# Side-chain swaps in a minibinder against bacterial pyridoxal kinase

Target, bacterial pyridoxal kinase: MKNILAIQSHVVFGHAGNSAAEFPMRRLGANVWPLNTVQFSNHTQYGKWTGCVMPPSHLTEIVQGIADIGQLAHCDAVLSGYLGSAEQGEHILGIVRQVKAANPQAKYFCDPVMGIRKRAVSWRLASQSSMCVMRYPPAILSRLT

Starting minibinder: MSEPEKTKARLLRRIERLLKKAKDPDLRWELIIYYAMLENQEIDTAEQLQIMENNIDAVEAKI

A model of the two together, with the target as the first chain:
């Protein structure tokens, strides 16, 4: 059974981030460690929402807590998606490095949810990170400059 | 159904078929992750869905 650290949004209404991904992954046999980047009423493509963005240090602190109980070496994959802030992106890359140090076989997947028109930071981080399994066309990266 | 929703449905059915064929645990886990990404309502552009399709193609080529 693979252990997946899922660093994504939480929405109360609808299916986005961990609110979309957690159940299908568990149904298909994954053990999911959900780490929420935000708690929102709904995804932001509705044009308005309420809720809170988690401080970027919160993500690193939670992962350190998992490391402190000796469980980080059991993480097989990191999945990232919607970011609440650009600073969260830097913390997520640091978390990926920490997981890979504990388990060199661990893989990183970056969800393309953040398309060019809204949240280019995750695409930039994913396309510039040698750690990411997913392939992104170079032409998409050029739109960020 | 919108065009993005039609594409998602097609890709989800494709992943279900691939999961019946794939025996390598690492390939199965990639497919499970891609399945979960496609359930995300925020993935709704042709470019995002082409990225998903290309990565599913890469997994299929290894099966």
């Amino acid at each position: 059974m693979k252990n997946i650290l899922a660093i994504q949004s939480h929405v109360v209404f609808g299916h986005a981030g961990n609110s979309a991904a957690e159940f299908p992954m568990r149904r298909l046999g994954a053990n999911v460690w959900p780490l929420n980047t935000v708690q929102f009423s709904n995804h932001t493509q509705y044009g308005k929402w309420t809720g809170c963005v988690m401080p970027p240090s919160h993500l690193t602190e939670i992962v350190q807590g998992i490391a402190d109980i000796g469980q980080l070496a059991h993480c097989d994959a990191v999945l990232s998606g919607y970011l609440g802030s650009a600073e969260q992106g830097e913390h997520i890359l640091g978390i990926v490095r920490q997981v890979k140090a504990a388990n060199p076989q661990a893989k990183y997947f970056c969800d393309p949810v953040m398309g060019i028109r809204k949240r280019a930071v995750s695409w930039r981080l994913a396309s510039q990170s040698s750690m990411c399994v997913m392939r992104y066309p170079p032409a998409i990266l050029s739109r960020l400059t | 159904m919108s065009e993005p929703e039609k594409t998602k449905a097609r890709l989800l059915r494709r992943i279900e078929r691939l999961l019946k064929k794939a025996k390598d645990p690492d390939l199965r886990w990639e497919l499970i992750i891609y399945y979960a990404m496609l359930e995300n309502q925020e993935i709704d552009t042709a470019e995002q869905l082409q990225i998903m399709e290309n990565n599913i193609d890469a997994v299929e080529a290894k099966i």

Every structure and every effect on binding reported here came from computation rather than experiment.

## Binder helix 2 and the adjoining loop

Round 1 made the swaps W29S/I32Y in binder helix 2, where W29 had rested against target K2 and I32 against target M25 and L28. Applied to the starting design, the pair was predicted to be highly detrimental to binding. The binder adopted a different pose, with S29 grazing target Q8 and G81, and Y32 lying on target P112. Removing one large side chain while enlarging another probably spoiled the original fit of the helix.

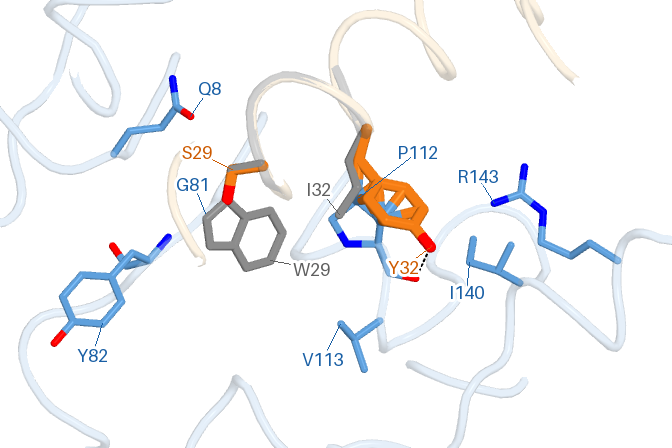
W29S/I32Y near target Q8, G81 and P112, with the binders superimposed, old side chains in gray, new ones in orange and target residues in blue. Throughout, dashed lines are the polar contacts of just the one model drawn; the text counts only contacts that most of the models share.

Round 2 introduced Q41A/E42I into the binder loop. Q41 had hydrogen-bonded to the backbone of target H15, while E42 had lain among target A16, H43, Q45 and V113. Predicted binding after these swaps was sharply reduced from the start. The variant could not be placed reliably on the target, so no contacts were available to explain the loss.

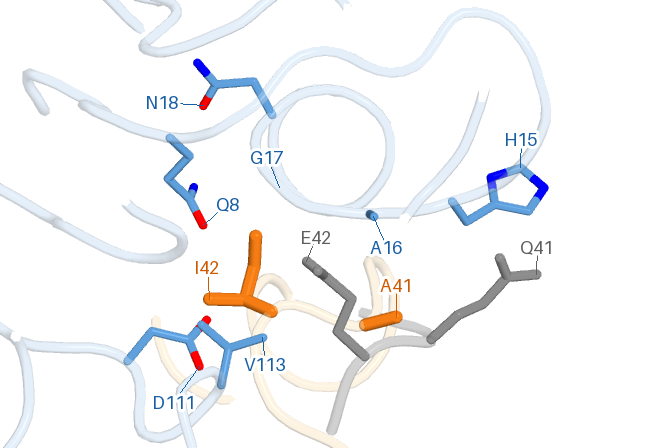
Q41A/E42I overlaid on the starting pose, beside target H15, A16 and V113.

Round 3 tested W29Q/A36Y in helix 2, where binder W29 had touched target K2 and the small A36 had faced target A21 and M25. According to the structural model, the pair greatly decreased binding relative to the start. The pose changed, placing Q29 on target G81 and Y36 against target I4, A77, L79 and F109. The original site of binder A36 may have lacked room for a ring, although that swap was not tested alone.

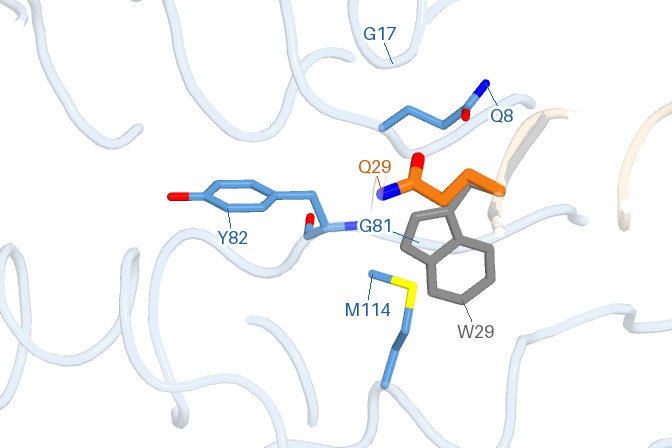
W29Q with the binders superimposed, near target Q8, G81 and Y82.

Round 4 combined I32Y/E42R, replacing the binder isoleucine on target M25 and L28 and the glutamate beside target H43 and Q45. The computed binding outcome was a large loss, and the starting design remained the current lead. No dependable pose emerged. Both variants containing I32Y had fared badly, suggesting that tyrosine suited this aliphatic patch poorly, though each carried a second swap.

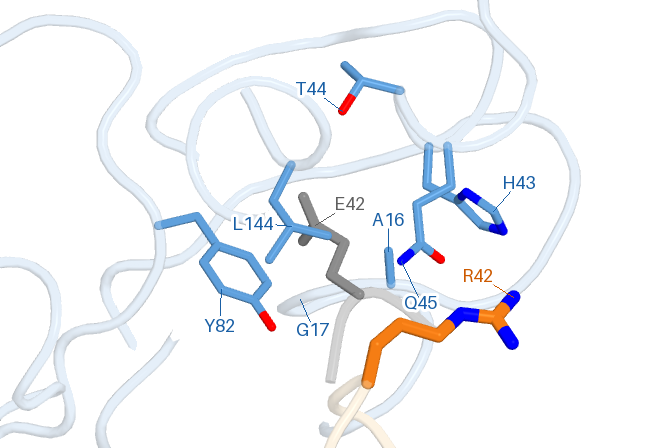
E42R with target A16, H43, Q45 and Y82.

## Binder helix 3 and its neighbors

Round 5 made Q41E/E47A. Binder Q41 had bonded to target H15, and E47, in helix 3, had formed a salt bridge with target R143. The pair was predicted to be beneficial for binding, and the variant became the current lead. Binder E41 kept the backbone-to-backbone bond with target H15 and added a hydrogen bond to target H43. Binder A47 settled against target R143 and L144, and binder Q50 reached target I140. The carboxylate's bond to histidine, the added packing, or both may have outweighed the lost salt bridge.

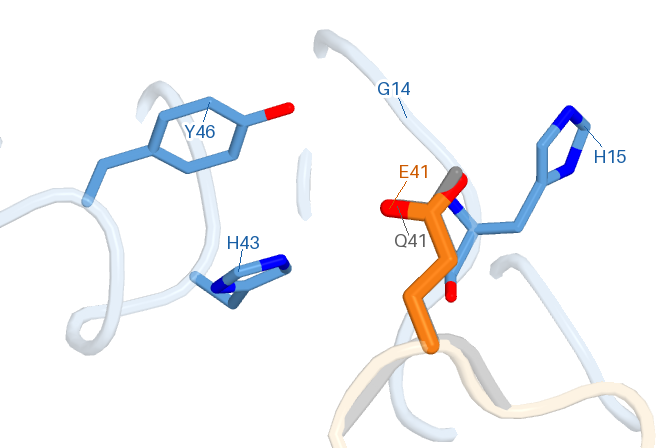
Q41E beside target H15 and H43.

Round 6 added A36G/M52I. Binder A36 had contacted target A21 and M25, and M52 had leaned on target P112. Modelled binding after these swaps was improved, and both were carried forward. G36 only skimmed its old partners, while I52 stayed on target P112. Elsewhere, binder L19, W29 and I33 gained contacts with target L28, A77 and L79, respectively. Although glycine usually destabilizes helices, removing the methyl group may have let helix 2 seat more closely; the branched isoleucine could also have contributed.

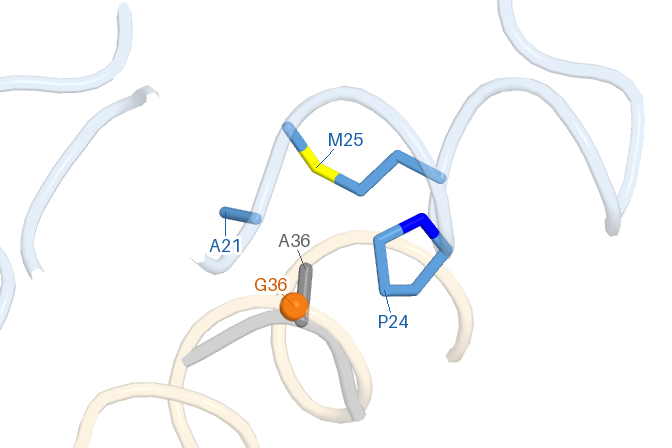
A36G facing target A21, P24 and M25.

Round 7 tested Y34M/E42F. Binder Y34 had spanned target F109 and M134, and E42 still sat among target A16, H43, Q45 and V113. In the model, the swaps strongly decreased binding relative to the current lead. M34 retained only target M134, whereas F42 left target A16 and reached target Y82 and I116. Losing the aromatic contact with target F109 was one plausible cause, and the bulk of phenylalanine in the loop was another.

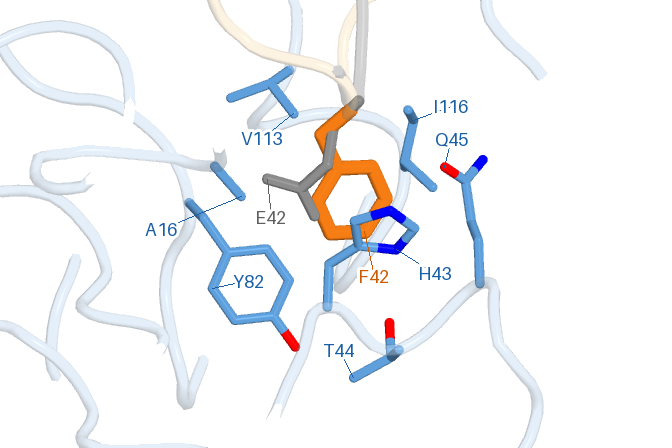
E42F among target H43, Q45, Y82, V113 and I116.

Round 8 placed A47K/Q48H in helix 3. Binder A47 had touched target R143 and L144, while Q48 had contacted target P112 and L144 and hydrogen-bonded to the proline's backbone. Against the current lead, the predicted binding outcome was a loss. K47 lay along target I140 and R143, and H48 remained on target P112 without the hydrogen bond. The missing bond, or repulsion between lysine and arginine, could have accounted for the decline.

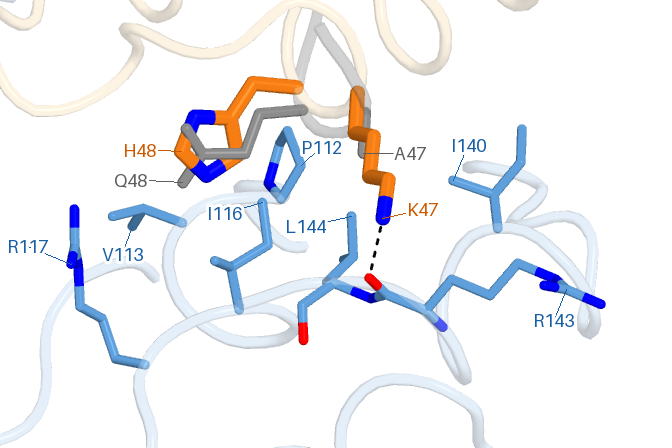
A47K/Q48H near target P112, I140, R143 and L144.

Round 9 introduced Y34L/I51T. Binder Y34 had covered target F109 and M134, and I51 had nestled among target P112, Y136 and I140. Applied to the current lead, the pair was predicted to be detrimental to binding. L34 made no persistent contact, and T51 merely brushed target M134 and R135. Both shorter side chains had withdrawn from hydrophobic surfaces, so either might have been responsible.

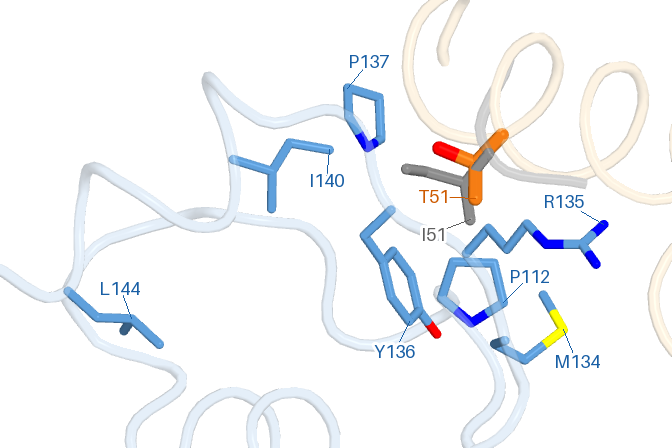
I51T with target P112, M134, R135, Y136 and I140.

Round 10 paired L19F/E42Q. Binder L19, in helix 1, had touched target L28, and E42 had occupied its site beside target H43 and Q45. Predicted binding afterward was essentially unchanged, and the current lead was retained. F19 scarcely reached target L28, while Q42 kept the glutamate's neighbors, added target Y82 and hydrogen-bonded to target Q45. A negative charge at binder position 42 appeared dispensable, although opposing effects could have cancelled.

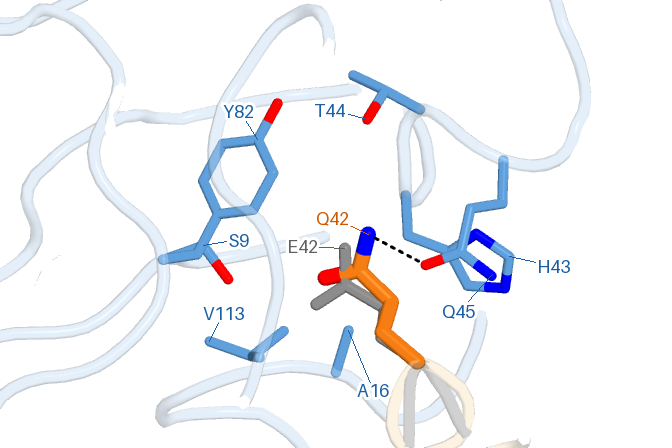
E42Q among target A16, H43, Q45, Y82 and V113.

Round 11 made D44S/I51V. Binder D44 had hydrogen-bonded to target Q45, and I51 had contacted target P112, Y136 and I140. According to the model, the swaps left binding about the same, and neither was kept. S44 made only a glancing contact with target Q45, while V51 held target P112 and Y136 and exchanged I140 for L144. Valine stayed on the patch that the similarly sized threonine had left, probably because it was nonpolar.

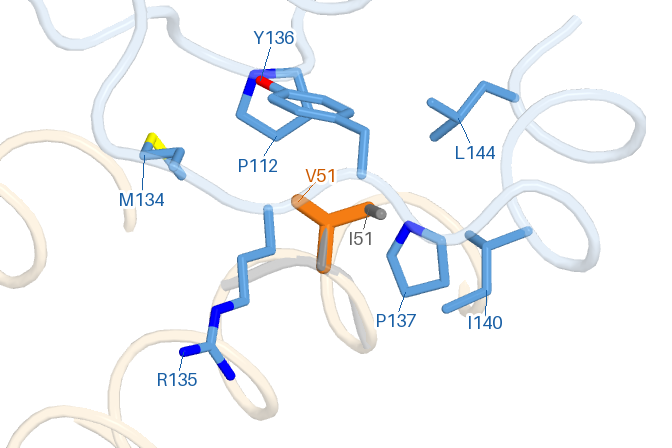
I51V near target P112, Y136, I140 and L144.

## The contact face of binder helix 2 and its edges

Round 12 tested E30Q/I33K. Binder E30 had lain against target F109, and I33 against target I4, L79 and F109. Compared with the current lead, the computed binding outcome was a large loss. The variant had no reliable placement on the target. Forcing a charged lysine onto these hydrophobic strand residues seemed a likelier cause than the conservative E30Q, but the two were not separated.

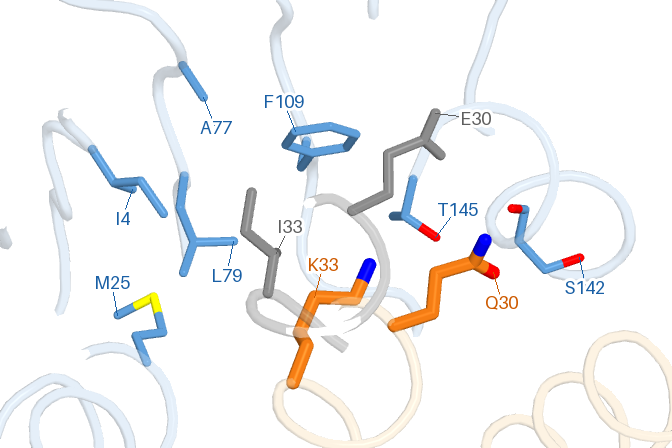
E30Q/I33K with target I4, L79 and F109.

Round 13 introduced N40Y/I52M, replacing a binder loop asparagine that had touched target A16 and restoring methionine where I52 had met target P112. The pair was predicted to be strongly detrimental to binding by the current lead. Y40 hydrogen-bonded to target Q8 and spread across target G17, A20, A21, D111 and V113, while M52 stayed on target P112. However, binder L19, D44 and A47 lost their contacts with target L28, Q45 and R143, respectively. The ring may have gained its local contacts by levering other parts of the binder away.

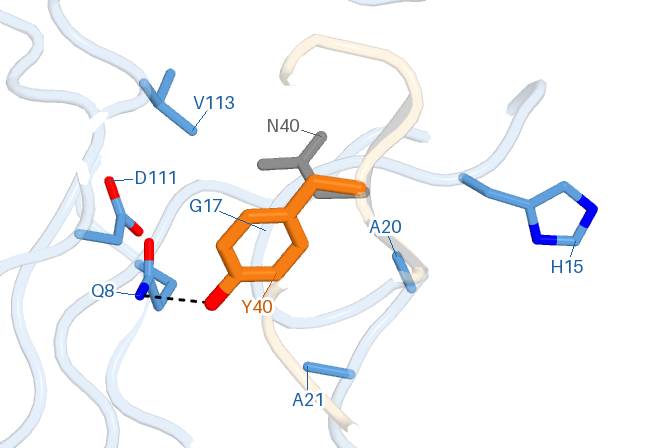
N40Y among target Q8, G17, A20, A21, D111 and V113.

Round 14 made Y35L/N55L. Binder Y35 had covered target P24 and L28, and N55 had touched target M134 while hydrogen-bonding to the backbone of target R135. Expected binding after the swaps fell far below that of the current lead. L35 kept only target L28, L55 kept only target M134, and binder Y34 lost its own contact with that methionine. Leucine offered neither the reach of tyrosine nor the amide of asparagine, and either deficit could have mattered.

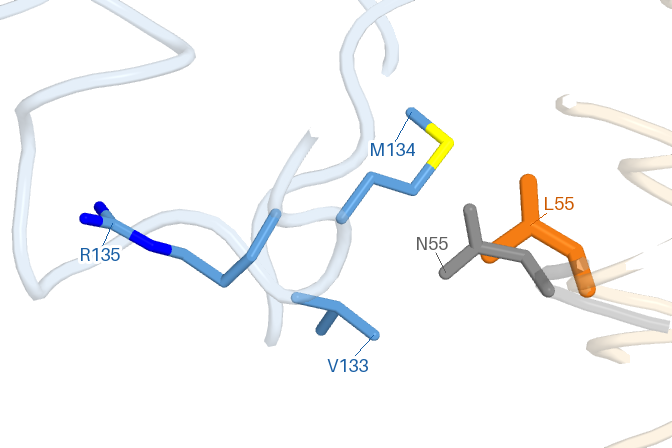
N55L beside target V133, M134 and R135.

Round 15 tested W29L/E39V. Binder W29 had by then contacted target K2, A77, K107 and F109, and E39 had rested on target P24. According to the structural model, the pair increased binding, and this variant became the current lead. L29 fitted against target K2, I4 and D76, V39 met target A20, and binder I32 gained target A30. Compact aliphatic side chains may have suited the two ends of this helical face, though neither swap could be credited alone.

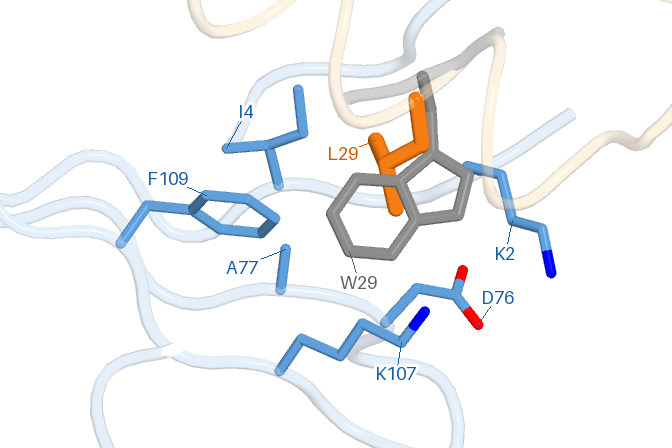
W29L with target K2, I4, D76, A77, K107 and F109.

Round 16 combined Y34E/E41L. Binder Y34 had lain on target F109 and M134, while E41 had bonded to target H43 and to the backbone of target H15. With the new lead as the comparison, the predicted binding outcome was a loss. E34 found no stable partner, and L41 moved to target V113 without either hydrogen bond. Helix 2 also shifted, with binder M37 replacing I33 on target L79. Placing a charge by a hydrophobic patch, releasing the loop's anchor, or both probably unsettled the interface.

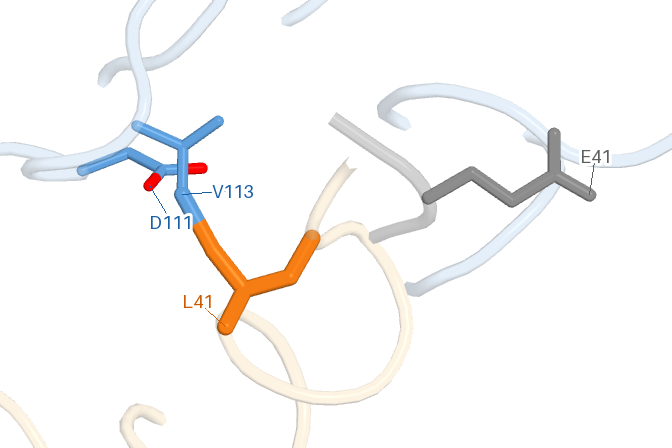
E41L with the binders superimposed, near target D111 and V113.

## The binder loop beside target H43 and Q45

Round 17 made E42L/D44S. Binder E42 had contacted target A16, H43, Q45 and V113, and D44 had hydrogen-bonded to target Q45. The pair was predicted to be neutral for binding, so the current lead stood. L42 preserved those contacts and added target Y82, while S44 hardly met target Q45. As in round 11, the aspartate's hydrogen bond appeared expendable.

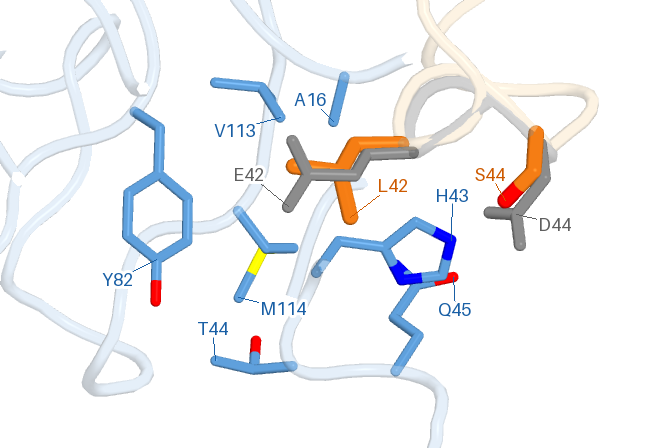
E42L/D44S near target A16, H43, Q45, Y82 and V113.

Round 18 shortened two binder side chains with E41A/E42S. E41 had engaged target H15 and H43, and E42 had lain among target A16, H43, Q45 and V113. Computed binding afterward was about the same, and the swaps were not adopted. A41 retained the backbone bond with target H15, and S42 hydrogen-bonded to target Q45 through both backbone and side chain. These bonds may have offset the lost contacts. The tolerance of alanine here cast suspicion on E42I in round 2, although the surrounding sequence differed.

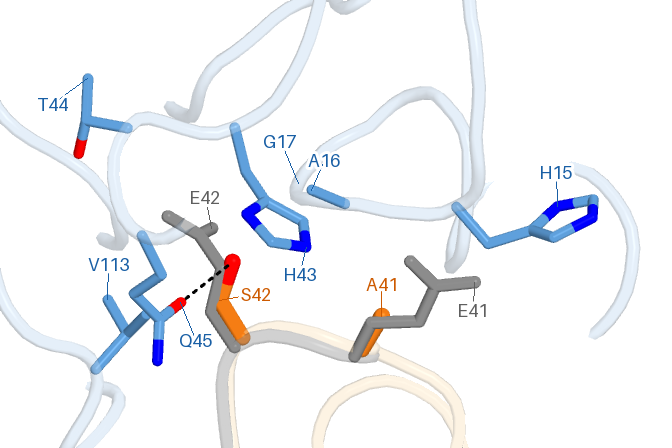
E41A/E42S beside target H15, H43 and Q45.

## The interface as a whole

The best design was the lead from round 15, which carried W29L/A36G/E39V/Q41E/E47A/M52I. It was predicted to bind far better than the start, and its interface was modelled with confidence.

Final minibinder: MSEPEKTKARLLRRIERLLKKAKDPDLRLELIIYYGMLVNEEIDTAAQLQIIENNIDAVEAKI

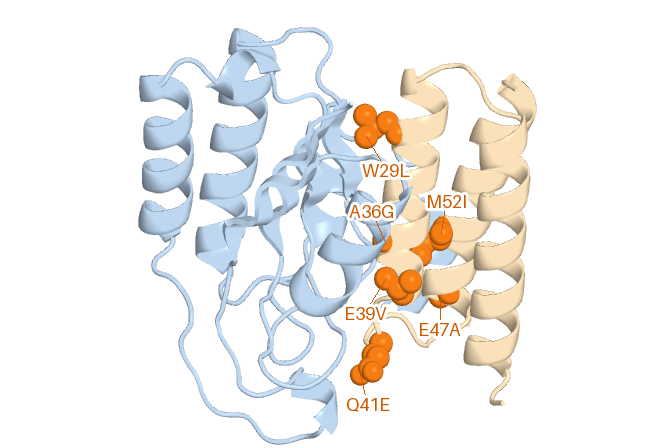
The final complex, with the target in pale blue, the binder in pale orange and side chains that differ from the start as orange spheres.

The predictions favored a largely hydrophobic face on binder helix 2, although paired swaps made each positional preference an inference. Binder L29 and I33 met the target strands around I4, and binder I32 covered target M25 and L28. Small or compact residues suited binder positions 36 and 39. Tyrosines were favored at binder position 34, over target F109 and M134, and at 35, over target P24 and L28; every variant that replaced either fared worse.

In the binder loop, the predictions favored a backbone bond from position 41 to target H15, with glutamate there also able to reach target H43. Binder position 42 accepted glutamate, glutamine, leucine or serine, and 44 accepted serine. In helix 3, the favored arrangement had alanine at 47, branched nonpolar residues at 51 and 52 against target P112, and amides at 48 and 55 bonding to the target backbone at P112 and R135.

The binder changes to avoid, on these predictions, were tyrosine at 32, 36 or 40, serine or glutamine at 29, a charge at 33 or 34, lysine at 47, threonine at 51, and isoleucine, arginine or phenylalanine at 42.